# A minibinder against a bacterial sulfotransferase family protein

The target, a sulfotransferase family protein from Gammaproteobacteria: MSSIEPEEKIFCIGFHKTGTKSLAAALTELGYRVHGPAWTQDQQVCRSLDQLQERAFSVIEAYDAFQDNPWPLLWESLRASYPKARFILTWREADRWLSSAVRYFGHQKTPMRALIYGEDAASPIGYEQRYLQRYSAHNNAVRAAFKGAENFLELNFEQEAGWKALCDFLHKPLPKMPFPHKNKGD

The starting design, a 69-residue minibinder: MENFEGFDEVELAFLALVLRYGAENGEFPGESILELAEYLKKVMAKHEDFSAAEFAEKFREYKAKKGQQ

In silico complex, binder last:
């Protein structure tokens, strides 16, 4: 039976707009099969967290690393189901995160953002306080749950390059190329 | 650019949004940033969702009433 060992999985549970594209590129460079984002426009899958989780869990065996939506939303069930996997929280200062979300999402609405922020707040303009509260609450809950854990890493790409912290965490040799710097990801 | 003791990260991030709105729209001329921040915190405690423009309206009403006392 060819199954991927649970402790080899990497779950990137940082919210969108926290450098997830840069992290995905870095993990791809290290040889991981990376999944996400997915199902952001799928009204049936985004109808509930349960529906989204069912779909997301069905693809875990086929990939090594998971980033961007829906993966941050599922962090509690991922932690419960894969307690020895590696978890990465990408983050930014809240004002920089909000500026990126407003600029990139604007008035565009998606079923995924409706699920995250509420039906009336599927786009951030006019709902900036709710977006900030959800973002801050997510990061605080994750940090509290993983306090002291050896299988948890926080990354802020606006403060440090990234290869050393990432490769030490993954037990990989440092690549000789510079760390990927994508515009603040989707 | 001021640091305010006793404000959480959500409050500071929203203050930054409000100040940018003010600079772009000519709101809050000559106003104390600390007074503006303290009033913003009070409004945020009472209201779950409002825009920078709605805040500017509330702040003007607040100052007008304060000036009548």
């Amino acid at each position: 039976m060819s199954s991927i060992e649970p402790e080899e999985k990497i779950f990137c549970i940082g919210f969108h707009k926290t450098g997830t594209k840069s992290l995905a590129a870095a993990l791809t460079e290290l040889g991981y099969r990376v999944h996400g984002p997915a199902w952001t426009q799928d009204q049936q899958v985004c109808r509930s967290l349960d529906q989204l989780q069912e779909r997301a869990f069905s693809v875990i065996e086929a990939y090594d690393a998971f980033q961007d939506n829906p993966w941050p939303l599922l962090w509690e069930s991922l932690r419960a189901s894969y307690p020895k996997a590696r978890f990465i929280l990408t983050w930014r200062e809240a004002d920089r995160w909000l500026s990126s979300a407003v600029r990139y999402f604007g008035h565009q609405k998606t079923p995924m953002r409706a699920l995250i922020y509420g039906e009336d707040a599927a786009s951030p303009i006019g709902y900036e306080q709710r977006y900030l509260q959800r973002y801050s609450a997510h990061n605080n809950a994750v940090r509290a749950a993983f306090k002291g854990a050896e299988n948890f890493l926080e990354l802020n790409f606006e403060q440090e390059a990234g290869w050393k912290a990432l490769c030490d965490f993954l037990h990989k040799p440092l690549p000789k190329m510079p760390f990927p710097h994508k515009n603040k990801g989707d | 650019m001021e640091n305010f003791e006793g404000f959480d990260e959500v409050e500071l991030a929203f203050l930054a949004l409000v100040l940018r709105y003010g600079a772009e729209n000519g709101e809050f001329p000559g106003e104390s940033i600390l007074e503006l921040a303290e009033y913003l915190k009070k409004v945020m405690a009472k209201h779950e969702d409002f825009s920078a423009a709605e805040f500017a309206e509330k702040f003007r009403e607040y100052k007008a009433k304060k000036g009548q006392q």

The site combines two helical stretches of the target, Ala94 to Arg103 and Glu128 to Asn140, with a loop from Ile125 to Tyr127. Its hydrophobic side chains, such as Leu98 and Leu132, lie among charged and polar ones. The binder initially rests helix 1 across both stretches, while the end of helix 2 and the following loop meet the target's Tyr127, Gln129 and Arg130.

All structures and effects described here are model predictions, and none has been checked by experiment. Each variant is compared with the reference, the best design up to that point.

## Helix 1 and the surface around Leu98

With L17Y, predicted affinity increases greatly over the starting design. The binder's Leu17, on helix 1, touches only the target's Glu128, whereas Tyr17 also reaches Asp95, Leu98 and Ser99. The larger ring probably helps by spanning the two helical stretches, and its polar tip suits a partly polar surface. Nearby, the binder's Glu9 and Ala13 leave the target's Ala94, and Glu9 moves its hydrogen bond from Ser136 to Asn140. This variant becomes the reference.

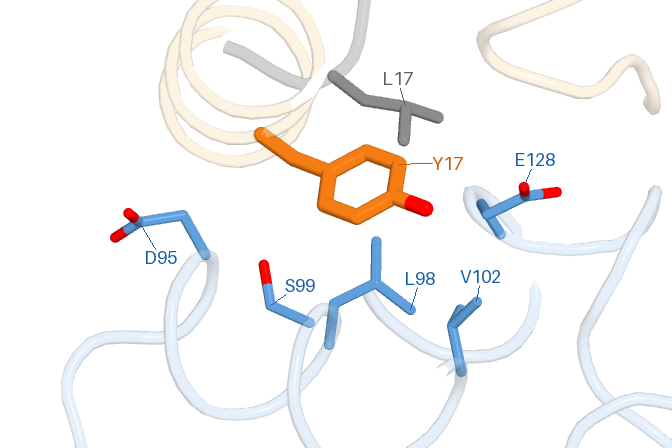
L17Y beside the target's Asp95, Leu98, Ser99, Val102 and Glu128, with the old side chain in gray, the new one in orange and target residues in blue. Dashes in these pictures mark polar contacts in a single prediction; the description keeps to bonds found in a majority of the models.

The variant A16K/Y17A/E24G scores far below the reference. No reliable bound structure emerges, so only the earlier contacts offer clues: Ala16 lies against the target's Asp95, Tyr17 covers a broad patch, and Glu24 forms a salt bridge with Arg103. Removing both the ring and the salt bridge from helix 1 is plausibly costly, but the three mutations cannot be judged separately.

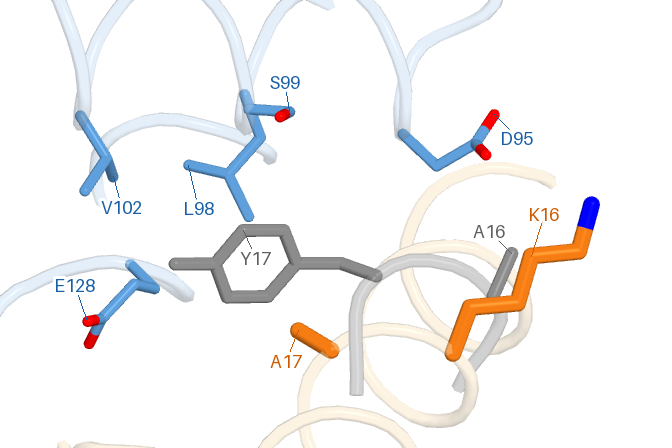
Y17A and A16K near the target's Asp95, Leu98, Ser99 and Glu128.

## The Gln129 edge and the adjoining surfaces

M44D brings a large decrease in predicted affinity. Met44, on the binder's helix 2, packs against the target's Gln129, while Asp44 finds no lasting partner. A new backbone hydrogen bond from the binder's Ala45 to Gln129 does not compensate, and Tyr17 loses touch with Asp95. A short, charged side chain seems a poor substitute for methionine's long, nonpolar one here.

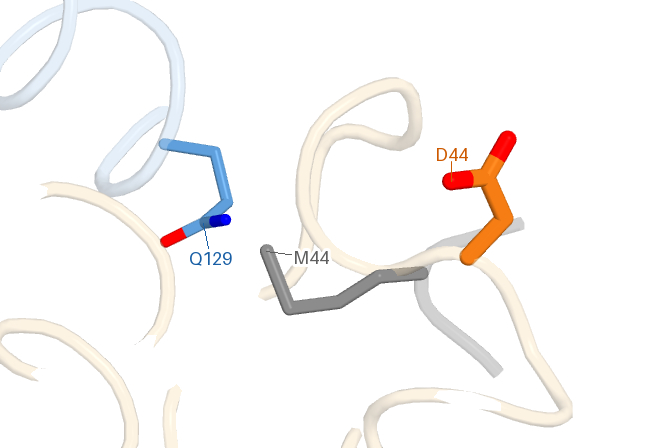
M44D next to the target's Gln129.

Predicted affinity decreases with A16L/Y17T. Leu16 meets the target's Asp95 just as alanine does, but Thr17 keeps only Leu98 and Glu128, giving up Asp95 and Ser99. The binder's Glu9 and Ala13 return to Ala94, as in the starting design. Threonine's short reach is a likely cause, although Leu16 may contribute.

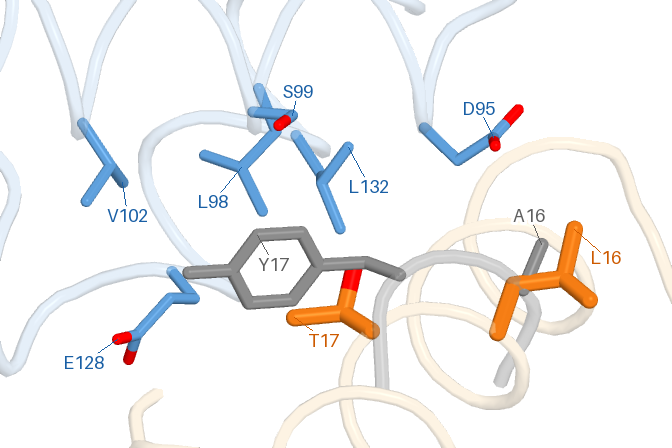
Y17T and A16L with the target's Asp95, Leu98, Ser99, Glu128 and Leu132.

Y17F/D49W/S51N falls far below the reference in score, and the model cannot place it on the target with confidence. The mutations remove the hydroxyl of Tyr17, replace a loop aspartate that pairs with the target's Arg130 by a bulky indole, and enlarge Ser51, which only grazes Gly126 and Glu128. With the loop altered twice, this result cannot show whether phenylalanine alone would serve at position 17.

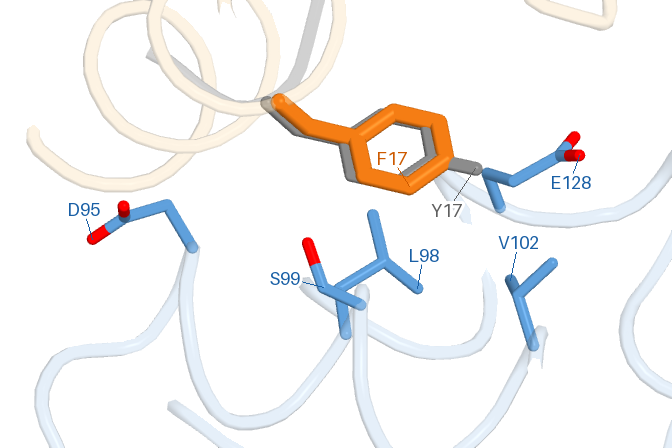
Y17F among the target's Asp95, Leu98, Ser99, Val102 and Glu128.

On its own, S51T decreases predicted affinity. Like serine, Thr51 merely brushes the target's Gly126 and Glu128, now along with Ile125. The losses appear on the binder's helix 1, where Phe14 parts from Glu128 and Tyr17 from Asp95. The branched side chain may nudge the loop and shift the binder, but its own contacts explain little.

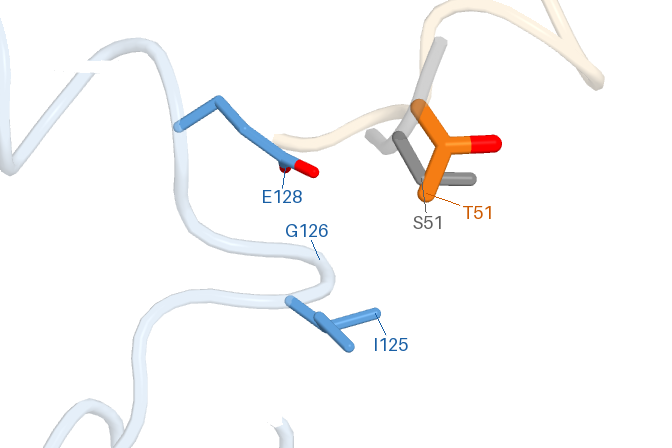
S51T near the target's Ile125, Gly126 and Glu128.

## Helix 1 along Glu128 and Leu132

F14M/D49N scores above the reference. On helix 1, Met14 retains phenylalanine's packing against the target's Glu128 and Leu132, though not Gln129. In the loop, Asn49 stays on Tyr127 but forfeits the salt bridge to Arg130. The binder's Glu48 and Phe50 also lose contact with Gln129, while Tyr17 gains a hydrogen bond to Glu128. Flexible methionine may let the neighboring tyrosine settle better, although neither mutation is tested alone. Both are carried into the new reference.

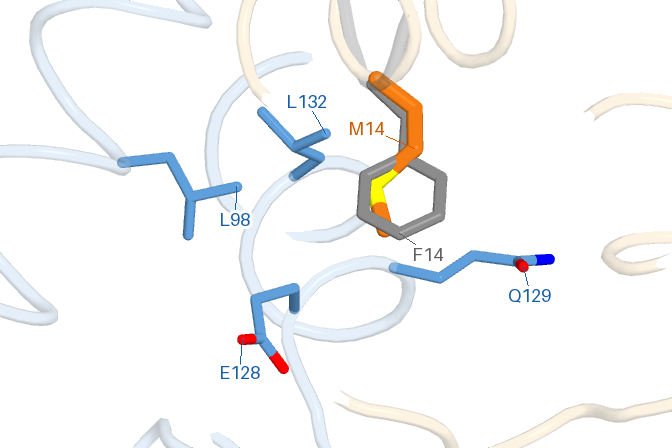
F14M with the target's Leu98, Glu128, Gln129 and Leu132.

For M14F/Y17L/A64E, predicted affinity decreases sharply, and no dependable complex is found. Positions 14 and 17 revert to their starting residues, while position 64, on helix 3, has no stable target contact in the reference. The large benefit of L17Y makes the loss of tyrosine, with its packing and its hydrogen bond to the target's Glu128, the leading suspect.

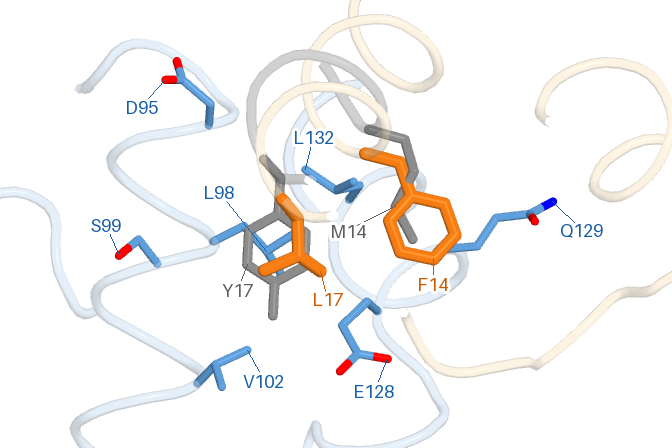
Y17L and M14F near the target's Leu98, Ser99, Glu128 and Leu132.

The combination A13F/R20V/S51G scores far below the reference, again without a trustworthy binding mode. Ala13 sits against the target's Leu132, where a phenyl ring may not fit. Arg20, further along helix 1, forms a salt bridge with Asp95 despite lying near the like-charged Arg96, and valine cannot reproduce that pairing. Glycine at 51 may also loosen the binder's loop. Any of these could account for the drop.

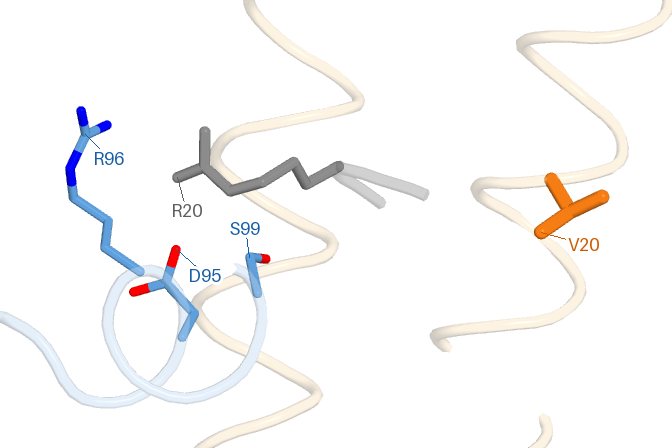
R20V, with the variant laid onto the earlier design's pose, beside the target's Asp95, Arg96 and Ser99.

## The Gly126 loop and the neighboring helices

F50R leaves predicted affinity essentially unchanged. In the binder's loop, Phe50 and Arg50 make the same backbone-to-backbone hydrogen bond with the target's Gly126, which may explain why such different side chains are interchangeable. Elsewhere, the binder's Met14 and Met44 add contacts with Gln129, and Glu24 loses its salt bridge to Arg103. The mutation is not retained.

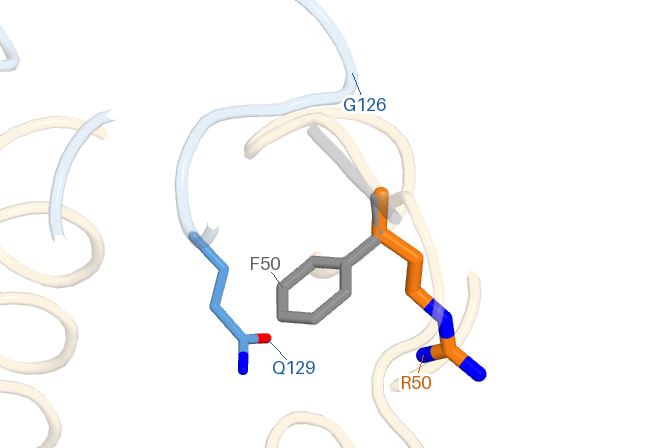
F50R by the target's Gly126 and Gln129.

A37G/F50K scores about level with the reference. Position 37, on helix 2, makes no persistent target contact with either residue, and Lys50 preserves the backbone bond to Gly126. The binder's Val10 slides from Gln133 to Leu132, and Met44 gains a backbone hydrogen bond to Gln129, without net benefit. The reference stands.

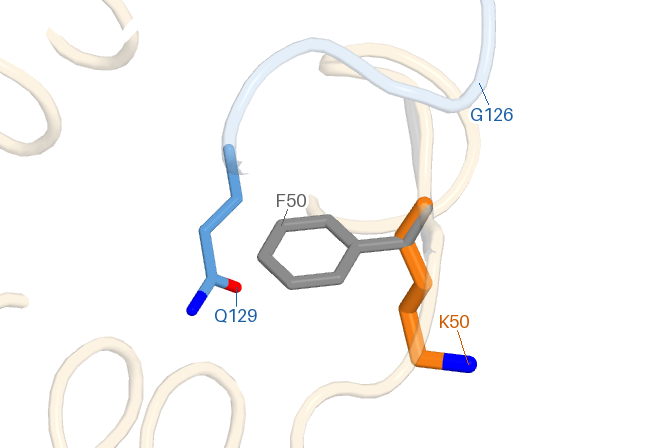
F50K by the target's Gly126 and Gln129.

Predicted affinity decreases steeply for M14W/Y17A/E24D, whose position on the target is left uncertain. Tryptophan adds bulk where Met14 meets the target's Glu128 and Leu132, alanine removes the ring at 17, and aspartate shortens the side chain that reaches Arg103. The outcome fits a dependence on Tyr17 without establishing the effect of either accompanying mutation.

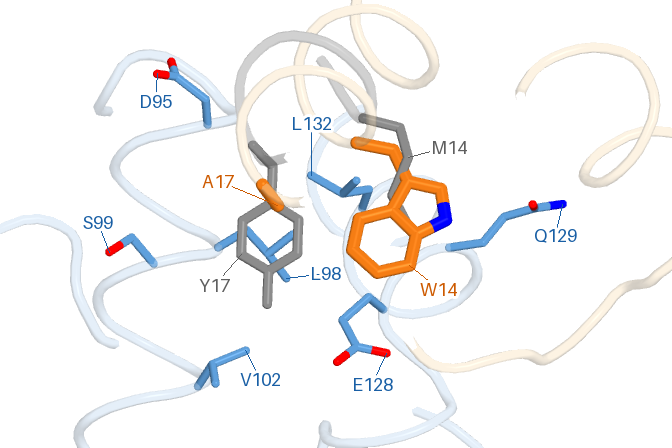
M14W and Y17A near the target's Leu98, Ser99, Glu128 and Leu132.

## The length of helix 1 and the loop beside it

With V10I/A16K/G67A, predicted affinity increases. Val10 touches only the target's Gln133 in the reference, and the larger Ile10 covers Leu132 as well. Lys16 packs against Asp95, where a positive charge should be welcome, though no salt bridge appears. Ala67, on helix 3, stays clear of the target. Meanwhile Tyr17 trades Asp95 for Val102, Arg20 adds a hydrogen bond to Ser99, and Glu48 regains its backbone bond to Gln129. Helix 1 appears better seated, but the credit cannot be divided. All three mutations enter the reference.

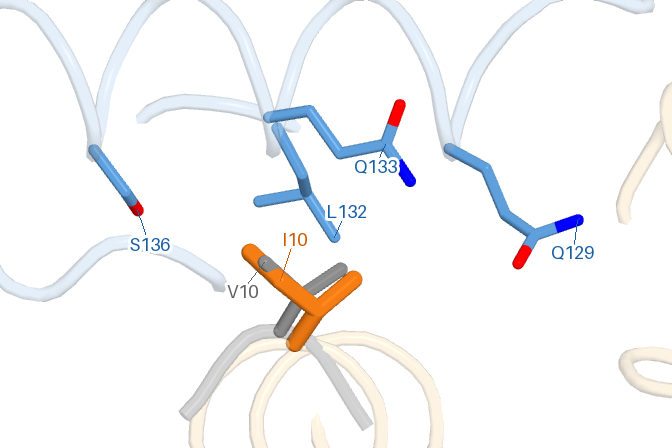
V10I with the target's Gln129, Leu132, Gln133 and Ser136.

Y17L/R20E scores well below this reference, a large loss. Leu17 keeps the target's Leu98 and Glu128 but loses Ser99, Val102 and the hydrogen bond to Glu128. Glu20 makes no stable contact, surrendering both the Asp95 salt bridge and the Ser99 hydrogen bond; repulsion from Asp95 may keep it away. The binder's Glu48 and Ala52 lose their backbone bonds too. As with Thr17, the binder's Glu9 and Ala13 return to Ala94, suggesting that tyrosine influences how the whole helix sits.

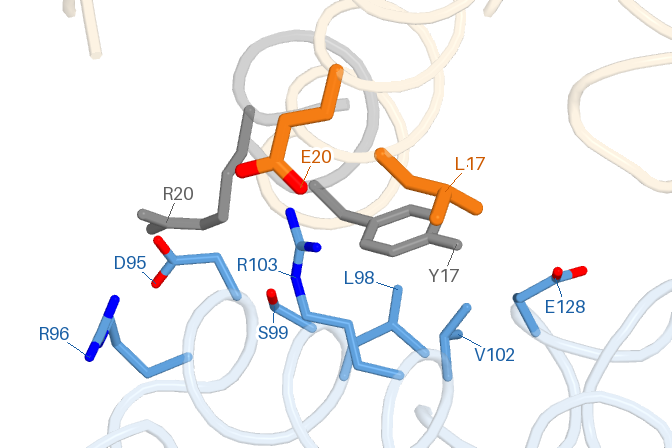
Y17L and R20E facing the target's Asp95, Arg96, Leu98, Ser99, Val102 and Glu128.

Restoring three starting residues in I10V/K16A/N49D decreases predicted affinity. Val10 and Ala16 touch the same target residues as Ile10 and Lys16, albeit with smaller side chains. Asp49 recovers the salt bridge to Arg130 but also lies near the target's negatively charged Asp120, which may offset it. A backbone bond to Gln129 passes from the binder's Glu48 to Met44. The contacts do not single out a cause, but an extra salt bridge evidently guarantees no gain.

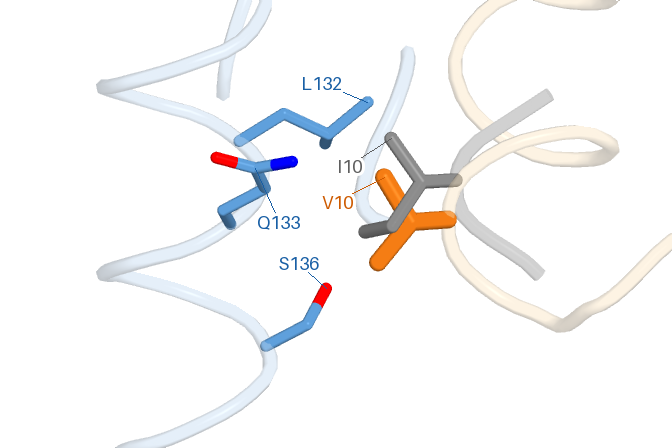
I10V beside the target's Leu132, Gln133 and Ser136.

F50L scores far below the reference. Leu50 loses the backbone hydrogen bond to the target's Gly126 and only skims Glu128 and Gln129, while Tyr17 regains Asp95. Phenylalanine, arginine and lysine all support the Gly126 bond, so leucine may change the loop's conformation. Why it does so is not apparent from the contacts.

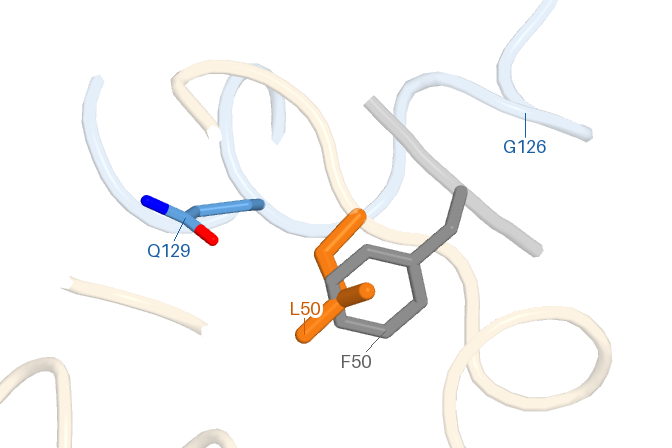
F50L near the target's Gly126 and Gln129.

## What the target wants from a binder

The best design overall carries V10I/F14M/A16K/L17Y/D49N/G67A. It scores far above the starting design, and its interface is predicted with confidence.

Final sequence: MENFEGFDEIELAMLKYVLRYGAENGEFPGESILELAEYLKKVMAKHENFSAAEFAEKFREYKAKKAQQ

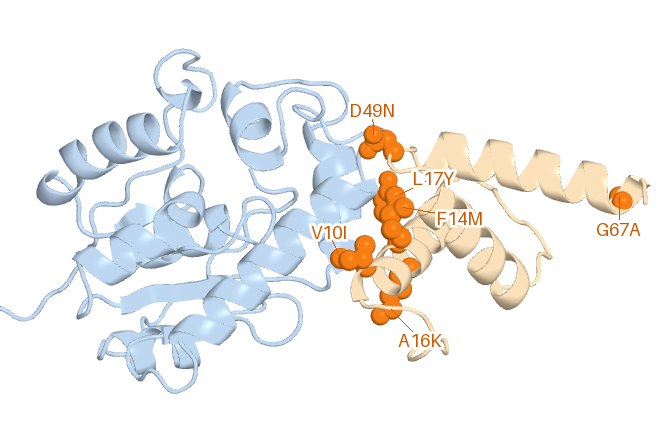
The final complex, with the target in pale blue, the binder in pale orange and the side chains that differ from the start as orange spheres.

The predictions favor, above all, tyrosine at binder position 17, packing across the target's Leu98, Ser99 and Val102 and hydrogen-bonding to Glu128. Every variant that replaces it scores lower, although each also carries other mutations. Along the same helix, they favor nonpolar Ile10, small Ala13 and flexible Met14 against Leu132, with Lys16 and Arg20 toward Asp95 and Glu24 toward Arg103. These preferences rest on combined mutations and are less certain.

At the other side of the interface, the predictions favor Met44 against the target's Gln129, neutral Asn49 on Tyr127, serine at 51, and a residue at 50 that preserves the backbone bond to Gly126, whether phenylalanine, arginine or lysine. The clearest choices to avoid are aspartate at 44, leucine at 50 and threonine at 51, each of which lowers predicted affinity alone, together with smaller side chains at 17 and, more tentatively, a negative charge at 20.